# Side chains at the surface of a DUF6285 domain

A tryptophan near the start of a helix was the landmark of this site, a broad ring with loop residues on one side and a run of greasy side chains on the other. It belonged to our target, a DUF6285 domain-containing protein from Spirochaetia, for which we began with an 82-residue minibinder.

Target sequence: MQDRPDAADLLEAVGDFLKKDILPAVRNDDLLSYKTLVSWNMLGILAREVKVGGRSLAVDINELAALLNRTPPEPSLDYPGAVEQARKMKEELSTEIRKNKAGSPDSPYWQYARESLKRKLEISNPRFSLQD

Starting binder: MKKISKEKVEEILSSEDAEELFNEAVEYIKSLSPDDVYAEYIADMLLDFKGLLDNPENAKKLIILILKFYQKIEDELEELKS

A model of the two together, with the target as the first chain:
């Protein structure tokens, strides 16, 4: 079901304009060229967020539910709602970790954090590798 | 140029309190570029894990990964600028 450019396509198109057309025009201005590149990078992040952010967040919520020993919640109908669900679950998890005080090896928490970071980095910069 | 100082990172990582490690890393990233939206983006990434890792060794590992990520992107942007 492909039709006119979607939001991710539009974000990528604006980013391409910044990098291909605007950057060469401002290359001699150190500050402006840096701001152009940061803008291009942020548009790429947003485009990937639009494409895969929902799925990535759904995985987070399922993993957080398991750590809290709960049934995963009903999926939110929108992305901001899902973000708020994850935020609240992280607050609850942090409270439980603090109550335990054990400083235990926290292997499940470390595994969640590492996988969650990996998903965030794939959105932020897919060229970066945790294995290096 | 917003370069991460090896000496400052070693200072931050000397703590054995996981929450302090995350707080200091956030403050450091923000200090490198106070008005940079990318620095704020990385600081938020650190804050997302604060409180979820009580073991300081695991907190240090995660913080190092995020700081390496920040440095790599800044290096890439500098290369593209030149």
């Amino acid at each position: 079901m492909q039709d006119r450019p979607d939001a991710a396509d539009l974000l990528e198109a604006v980013g391409d304009f910044l990098k291909k057309d605007i950057l060469p025009a401002v290359r001699n201005d150190d500050l402006l060229s840096y701001k152009t590149l940061v803008s291009w990078n942020m548009l790429g992040i947003l485009a990937r967020e639009v494409k895969v952010g929902g799925r990535s967040l759904a995985v987070d919520i399922n993993e957080l539910a398991a750590l809290l020993n709960r049934t995963p919640p009903e999926p939110s109908l929108d992305y901001p709602g899902a973000v708020e669900q994850a935020r609240k679950m992280k607050e609850e998890l942090s409270t439980e970790i603090r109550k335990n005080k054990a400083g235990s090896p926290d292997s499940p928490y470390w595994q969640y954090a590492r996988e969650s970071l990996k998903r965030k980095l794939e959105i932020s910069n897919p060229r970066f590798s945790l294995q290096d | 140029m917003k370069k991460i100082s090896k000496e400052k990172v070693e200072e931050i990582l000397s703590s054995e309190d996981a929450e302090e490690l995350f707080n200091e890393a956030v403050e450091y990233i923000k200090s490198l570029s106070p008005d940079d939206v990318y620095a704020e983006y990385i600081a938020d990434m650190l804050l997302d894990f604060k409180g979820l890792l009580d073991n300081p060794e695991n907190a240090k590992k995660l913080i190092i990964l995020i700081l390496k990520f920040y440095q790599k992107i800044e290096d890439e942007l500098e290369e593209l600028k030149s």

Every structure and every effect on binding here was predicted by computer rather than measured. Each design was built on the best one so far, the baseline, and judged against it. Binder residues are spelled out in full, while three-letter names, such as the landmark Trp110, always belong to the target.

## 1. Position 69

The phenylalanine 69 to asparagine variant was predicted to bind more tightly than the start, and it became the baseline. The ring, on the binder's fourth helix, had rested against Leu121, Ser124, Asn125 and Phe128. Asparagine kept Leu121 and Phe128 and added a hydrogen bond to Asn125. This partly polar patch seemed to suit a small amide, even though hydrogen bonds elsewhere were lost.

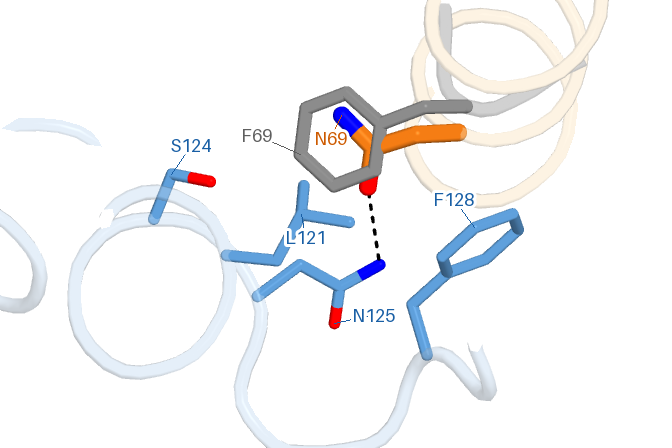
Phenylalanine 69 to asparagine beside Leu121, Ser124, Asn125 and Phe128, with the old side chain gray, the new one orange and the target's residues blue. Only one of the repeated predictions is pictured each time, with dashes for its possible hydrogen bonds; the text follows the consensus of the predictions, so the two can differ.

## 2. Positions 19, 68 and 69

After glutamate 19 to histidine, lysine 68 to valine and asparagine 69 to leucine, the predicted affinity was lower. Position 19 lost a marginal contact with Arg98, while position 68 stayed against Phe128. Leucine still touched Asn125 but could not hydrogen-bond to it, a plausible cause, though the swaps were not separated.

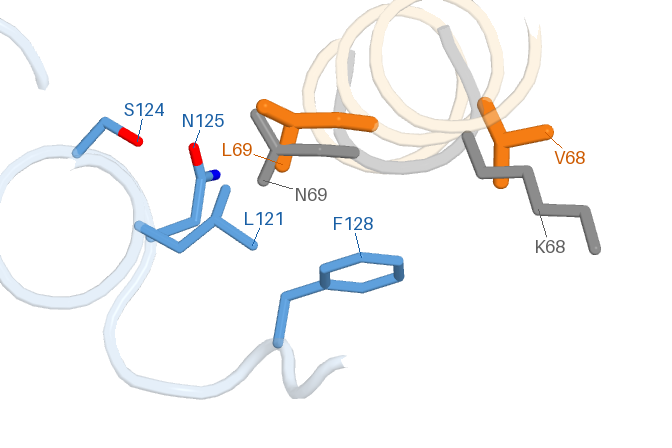
Asparagine 69 to leucine and lysine 68 to valine, with the target's Leu121, Asn125 and Phe128.

## 3. Position 58

If asparagine 58 to glutamine were tested, it should come out level with the baseline. Both amides lay against Trp110 from the start of the fourth helix, and the extra length found no new partner.

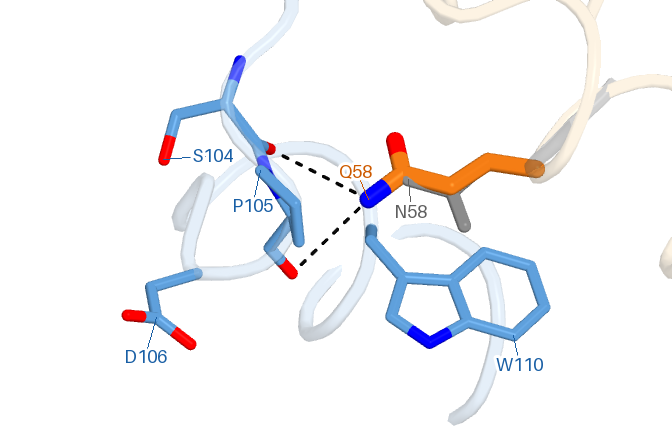
Asparagine 58 to glutamine near the target's Pro105, Asp106 and Trp110.

## 4. Positions 65, 77 and 81

Leucine 65 to glutamate, leucine 77 to lysine and lysine 81 to aspartate gave a binder that was likely looser. Position 65 left Leu130 and only grazed Leu117. Lysine 77 gained a salt bridge to Asp30 but gave up Val38 and Trp40. Position 81 traded its own bridge to Asp30 for a like charge nearby. Both lost hydrophobic contact and repulsion could have contributed.

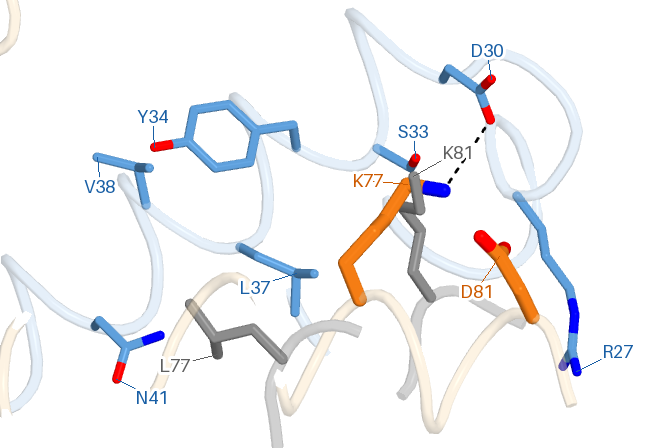
Leucine 77 to lysine and lysine 81 to aspartate, with the target's Arg27, Asp30, Leu37 and Val38.

## 5. Position 58

The computed affinity of the asparagine 58 to phenylalanine variant came out even with the baseline. The ring kept Trp110 and reached Asp106, and asparagine 55 gained a hydrogen bond to that aspartate. A larger surface here apparently was not enough to help.

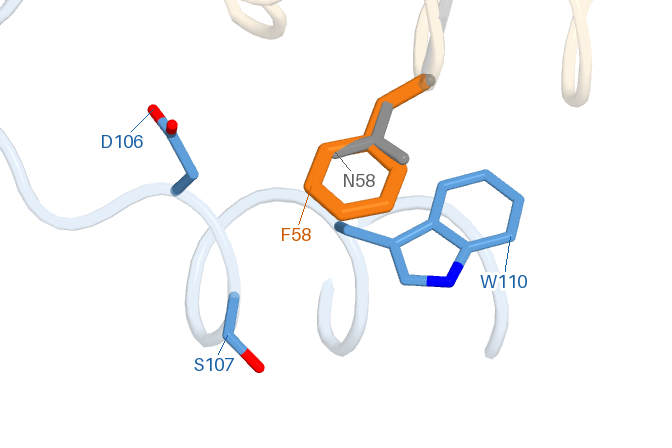
Asparagine 58 to phenylalanine beside the target's Asp106 and Trp110.

## 6. Positions 58, 73 and 74

The predicted effect of asparagine 58 to leucine, isoleucine 73 to threonine and glutamate 74 to alanine was neutral. Leucine added Pro105 to the Trp110 contact. Threonine hydrogen-bonded to Asn125, while asparagine 69 switched its bond to Ser124. Alanine lost the hydrogen bond to Tyr34. Gains and losses may have cancelled, or each may have mattered little.

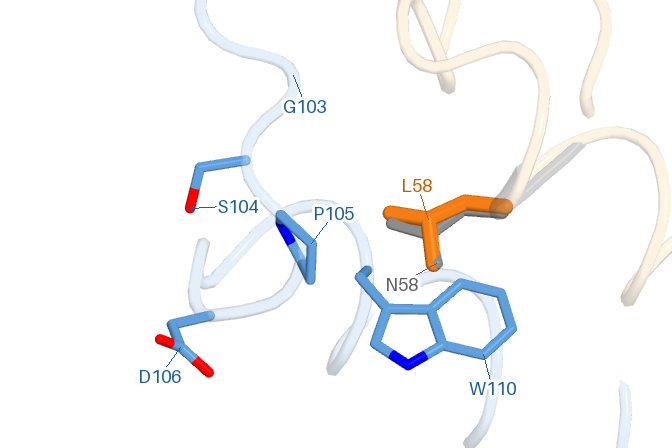
Asparagine 58 to leucine near the target's Pro105 and Trp110.

## 7. Position 81

The lysine 81 to leucine variant was expected to bind about as tightly as the baseline. Near the binder's tail, leucine preserved the backbone hydrogen bond to Arg27 and the contacts with Ser33, Tyr34 and Leu37. The salt bridge to Asp30 disappeared, suggesting that it was dispensable.

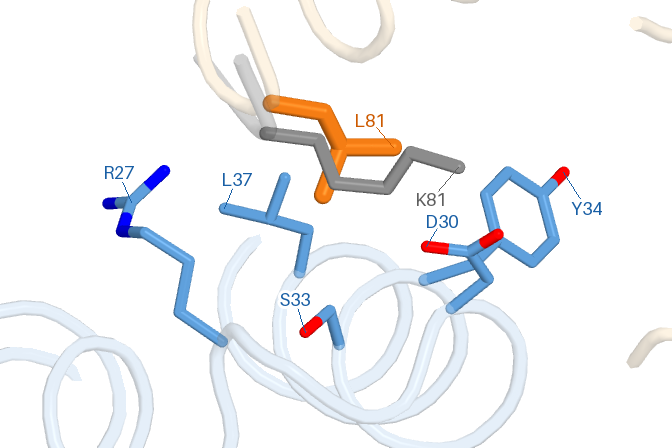
Lysine 81 to leucine among the target's Arg27, Asp30, Ser33, Tyr34 and Leu37.

## 8. Positions 55, 58 and 77

After asparagine 55 to tyrosine, asparagine 58 to histidine and leucine 77 to phenylalanine, the predicted affinity was higher, and all three entered the baseline. Tyrosine, in the loop before the fourth helix, left Asp106 to lie along Gly103, Ser104 and Pro105. Histidine kept Trp110 and hydrogen-bonded to the backbone of Pro105, while nearby aspartate 54 gained a bond to Ser107.

Farther along the helix, phenylalanine held Leu37 and Val38 and exchanged Trp40 for Tyr34 and Asn41. Flat rings may have covered both regions better, but no swap could be credited alone.

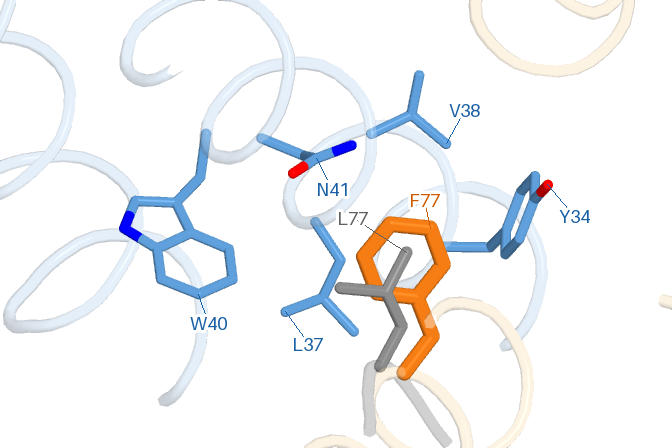
Leucine 77 to phenylalanine among the target's Tyr34, Leu37, Val38, Trp40 and Asn41.

## 9. Position 69

If asparagine 69 to isoleucine were tested, it should fall behind the baseline. Isoleucine retained only Leu121, losing Phe128 and the hydrogen bond to Asn125, and histidine 58 also lost its bond to Pro105. As a lone swap, this strengthened the inference that position 69 preferred a polar group.

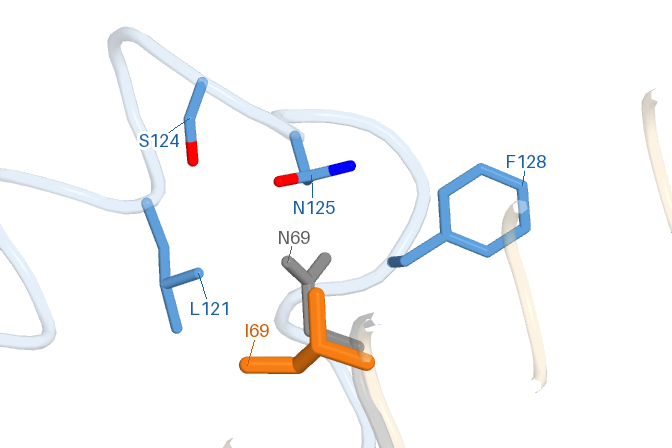
Asparagine 69 to isoleucine with the target's Leu121, Ser124, Asn125 and Phe128.

## 10. Positions 54, 69 and 76

Aspartate 54 to alanine, asparagine 69 to valine and glutamate 76 to phenylalanine made a binder that was probably looser. Alanine lost the bond to Ser107 and merely brushed Ile97 and Ala102. Valine kept Leu121 and Phe128 without bonding to Asn125. Phenylalanine leaned on Trp40 and Arg127, where glutamate had formed a salt bridge with the arginine. Every swap removed a polar interaction, so the cause remained uncertain.

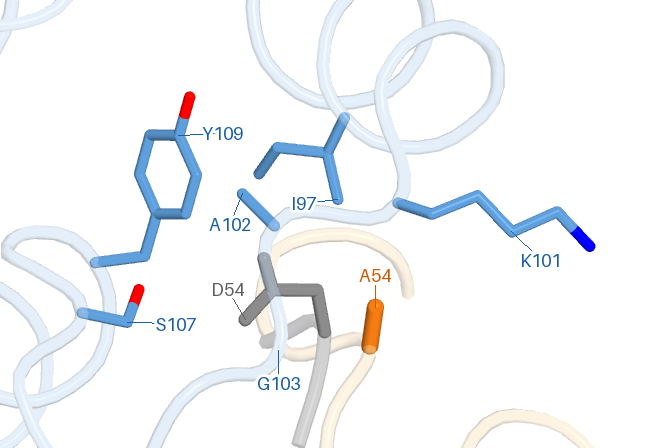
Aspartate 54 to alanine near the target's Ile97, Ala102, Ser107 and Tyr109.

## 11. Positions 53, 62 and 65

With leucine 53 to isoleucine, leucine 62 to tyrosine and leucine 65 to methionine, the computed affinity came out far behind. Position 53 moved from Tyr109 to Trp110, tyrosine lost Ala113, and methionine added Trp110 to its contacts. Phenylalanine 49 slipped off Leu117, and aspartate 54 lost Ser107. These hydrophobic side chains met the middle of the site, where changes of shape may have disturbed a close fit.

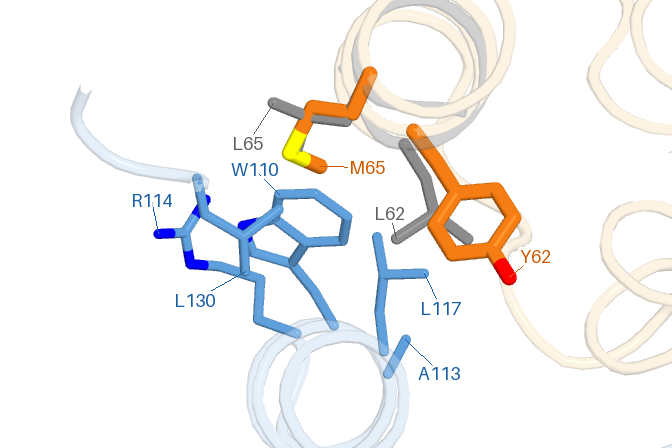
Leucine 65 to methionine and leucine 62 to tyrosine against the target's Trp110, Ala113, Leu117 and Leu130.

## 12. Positions 19, 58 and 76

The effect of glutamate 19 to aspartate, histidine 58 to tyrosine and glutamate 76 to serine was a predicted reduction in binding. Aspartate kept the salt bridge to Arg98, but serine lost the one to Arg127. Tyrosine touched Asp106 and Trp110 without histidine's bond to Pro105, and aspartate 54 let go of Ser107. The weakened hold on that target loop was one possible explanation.

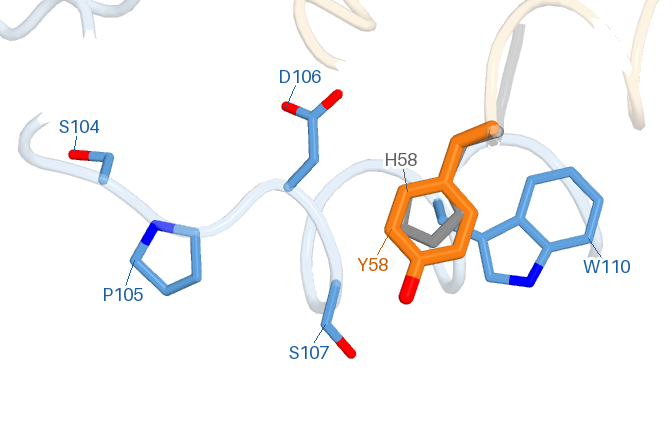
Histidine 58 to tyrosine beside the target's Pro105, Asp106, Ser107 and Trp110.

## 13. Positions 38, 51 and 77

The variant with tyrosine 38 to phenylalanine, glycine 51 to arginine and phenylalanine 77 to leucine was predicted to bind much less tightly. Position 38, on the third helix, settled against Met42 and Ile45, which it had only skimmed. Leucine gave up Tyr34 and Asn41 for Trp40. In the loop, arginine kept the backbone bond to Ser94 and bridged to Glu91, but brought positive charge close to Arg87 and Lys90. That repulsion may have added to the cost of losing the ring at 77.

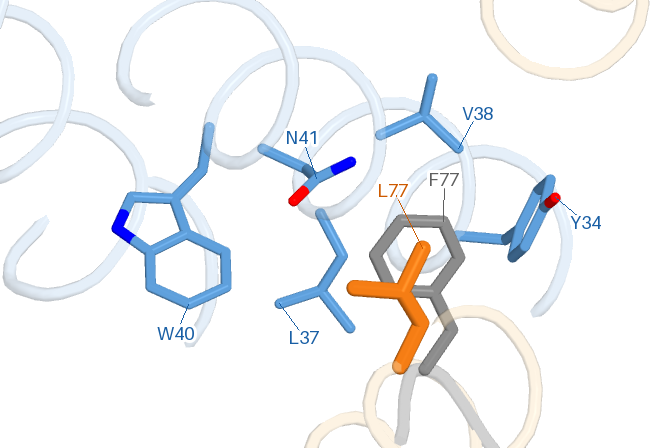
Phenylalanine 77 to leucine among the target's Tyr34, Leu37, Val38, Trp40 and Asn41.

## 14. Positions 33, 37 and 51

After serine 33 to asparagine, valine 37 to lysine and glycine 51 to serine, the modelled affinity was much lower. Position 33 still hardly reached Tyr34, and position 37 remained against Met42, now carrying a charge. Serine 51 lost the backbone bond to Ser94, and leucine 52 came away from Lys90 and Ser94. Both designs that replaced this glycine fared badly, hinting that the loop needed its compactness or backbone freedom, though neither isolated it.

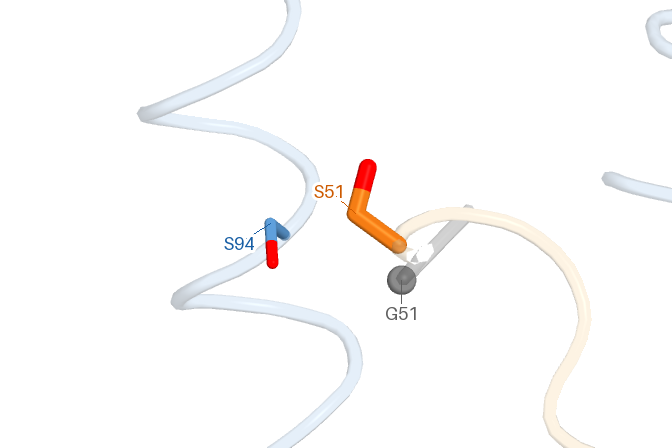
Glycine 51 to serine opposite the target's Ser94.

## 15. Position 1

If methionine 1 to glutamine were tested, it should finish level with the baseline. Methionine had touched Tyr34, whereas glutamine found no lasting partner. A contact from the very end of the chain was probably worth little.

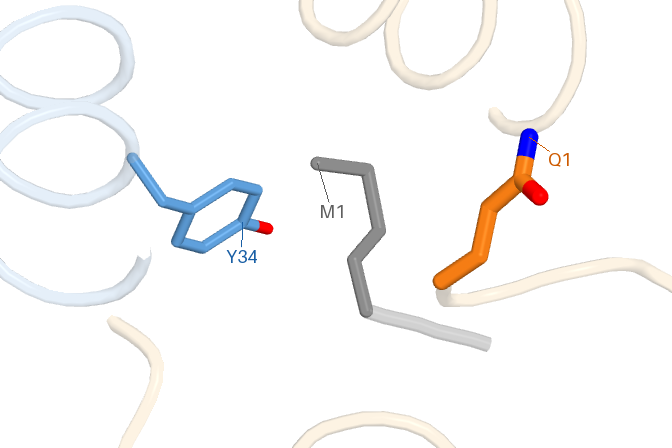
Methionine 1 to glutamine near the target's Tyr34.

## 16. Position 65

Leucine 65 to isoleucine gave a binder likely on par with the baseline. Isoleucine kept Leu117 and Leu130 and also reached Phe128. This greasy patch appeared to accept either shape of a similarly sized hydrophobic side chain.

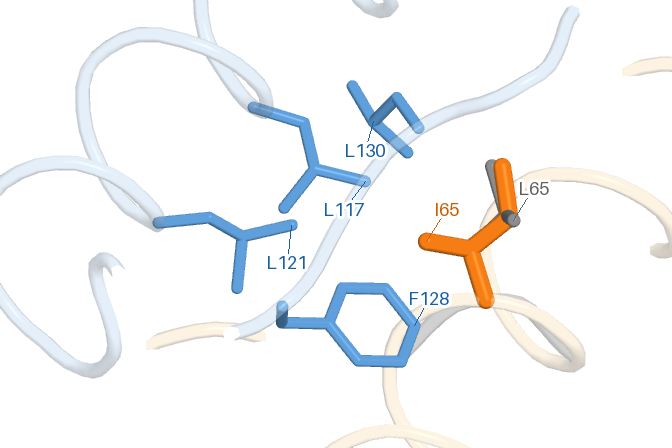
Leucine 65 to isoleucine with the target's Leu117, Phe128 and Leu130.

## 17. Position 73

The computed affinity of the isoleucine 73 to glutamate variant matched the baseline. Glutamate stayed against Asn125 and added a salt bridge to Arg127. Such pairs must compete with water, which may explain the lack of gain.

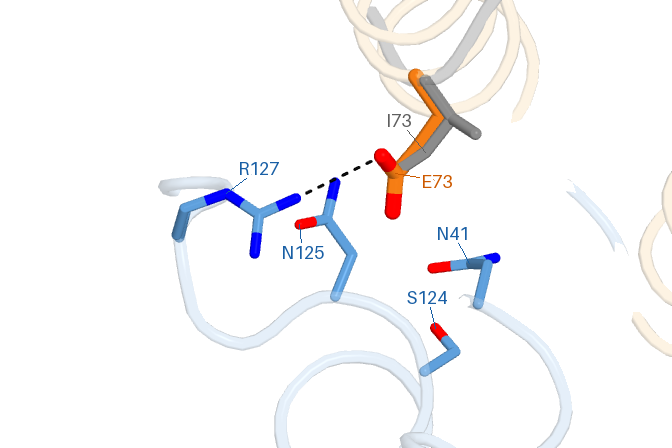
Isoleucine 73 to glutamate beside the target's Asn125 and Arg127.

## 18. Position 19

The predicted effect of glutamate 19 to isoleucine was neutral. This position on the second helix lost its salt bridge to Arg98 and any stable contact with the target, so the bridge seemed to contribute little.

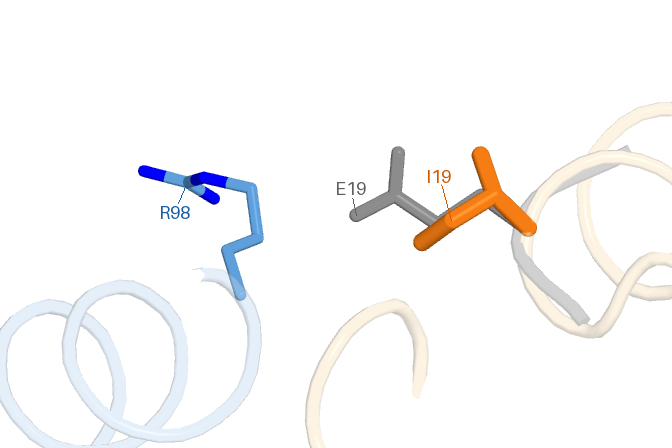
Glutamate 19 to isoleucine near the target's Arg98.

## What this target asked of a binder

The best was design 8, carrying tyrosine 55, histidine 58, asparagine 69 and phenylalanine 77. It was predicted to bind far better than the start, with a confidently modelled interface.

Final binder: MKKISKEKVEEILSSEDAEELFNEAVEYIKSLSPDDVYAEYIADMLLDFKGLLDYPEHAKKLIILILKNYQKIEDEFEELKS

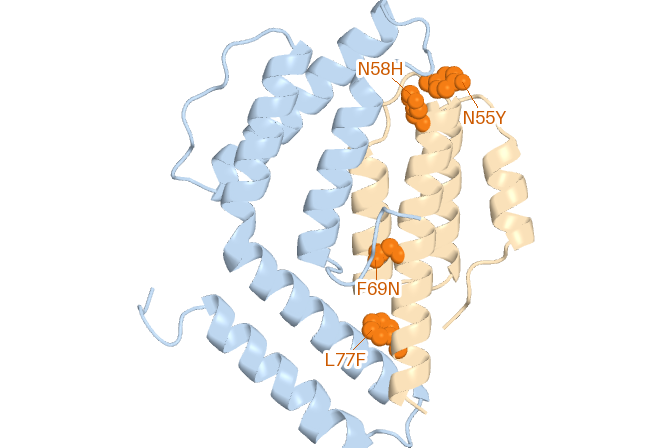
The whole final complex, with the target pale blue, the binder pale orange and the side chains that differ from the start as orange spheres.

The predictions favored a hydrophobic center, with phenylalanine 49 and leucines 53, 62 and 65 covering the stretch from Tyr109 to Leu117, and isoleucine tolerated at 65. Beside it, they favored a small polar side chain at 69, able to hydrogen-bond near Asn125. That was the clearest preference for a single position.

Evidence from combined swaps favored glycine 51 against Ser94, then aspartate 54, tyrosine 55 and histidine 58 along the target's loop leading to Trp110. It also favored phenylalanine 77 over Leu37 and Val38, and glutamate 76 facing Arg127. Positions 1, 19, 73 and 81 accepted quite different chemistry with little predicted effect.

The models argued against hydrophobic side chains at 69. More tentatively, they argued against replacing glycine 51, reshaping the central leucines together, placing charges at 65 or 77, and setting an acid at 81 beside Asp30.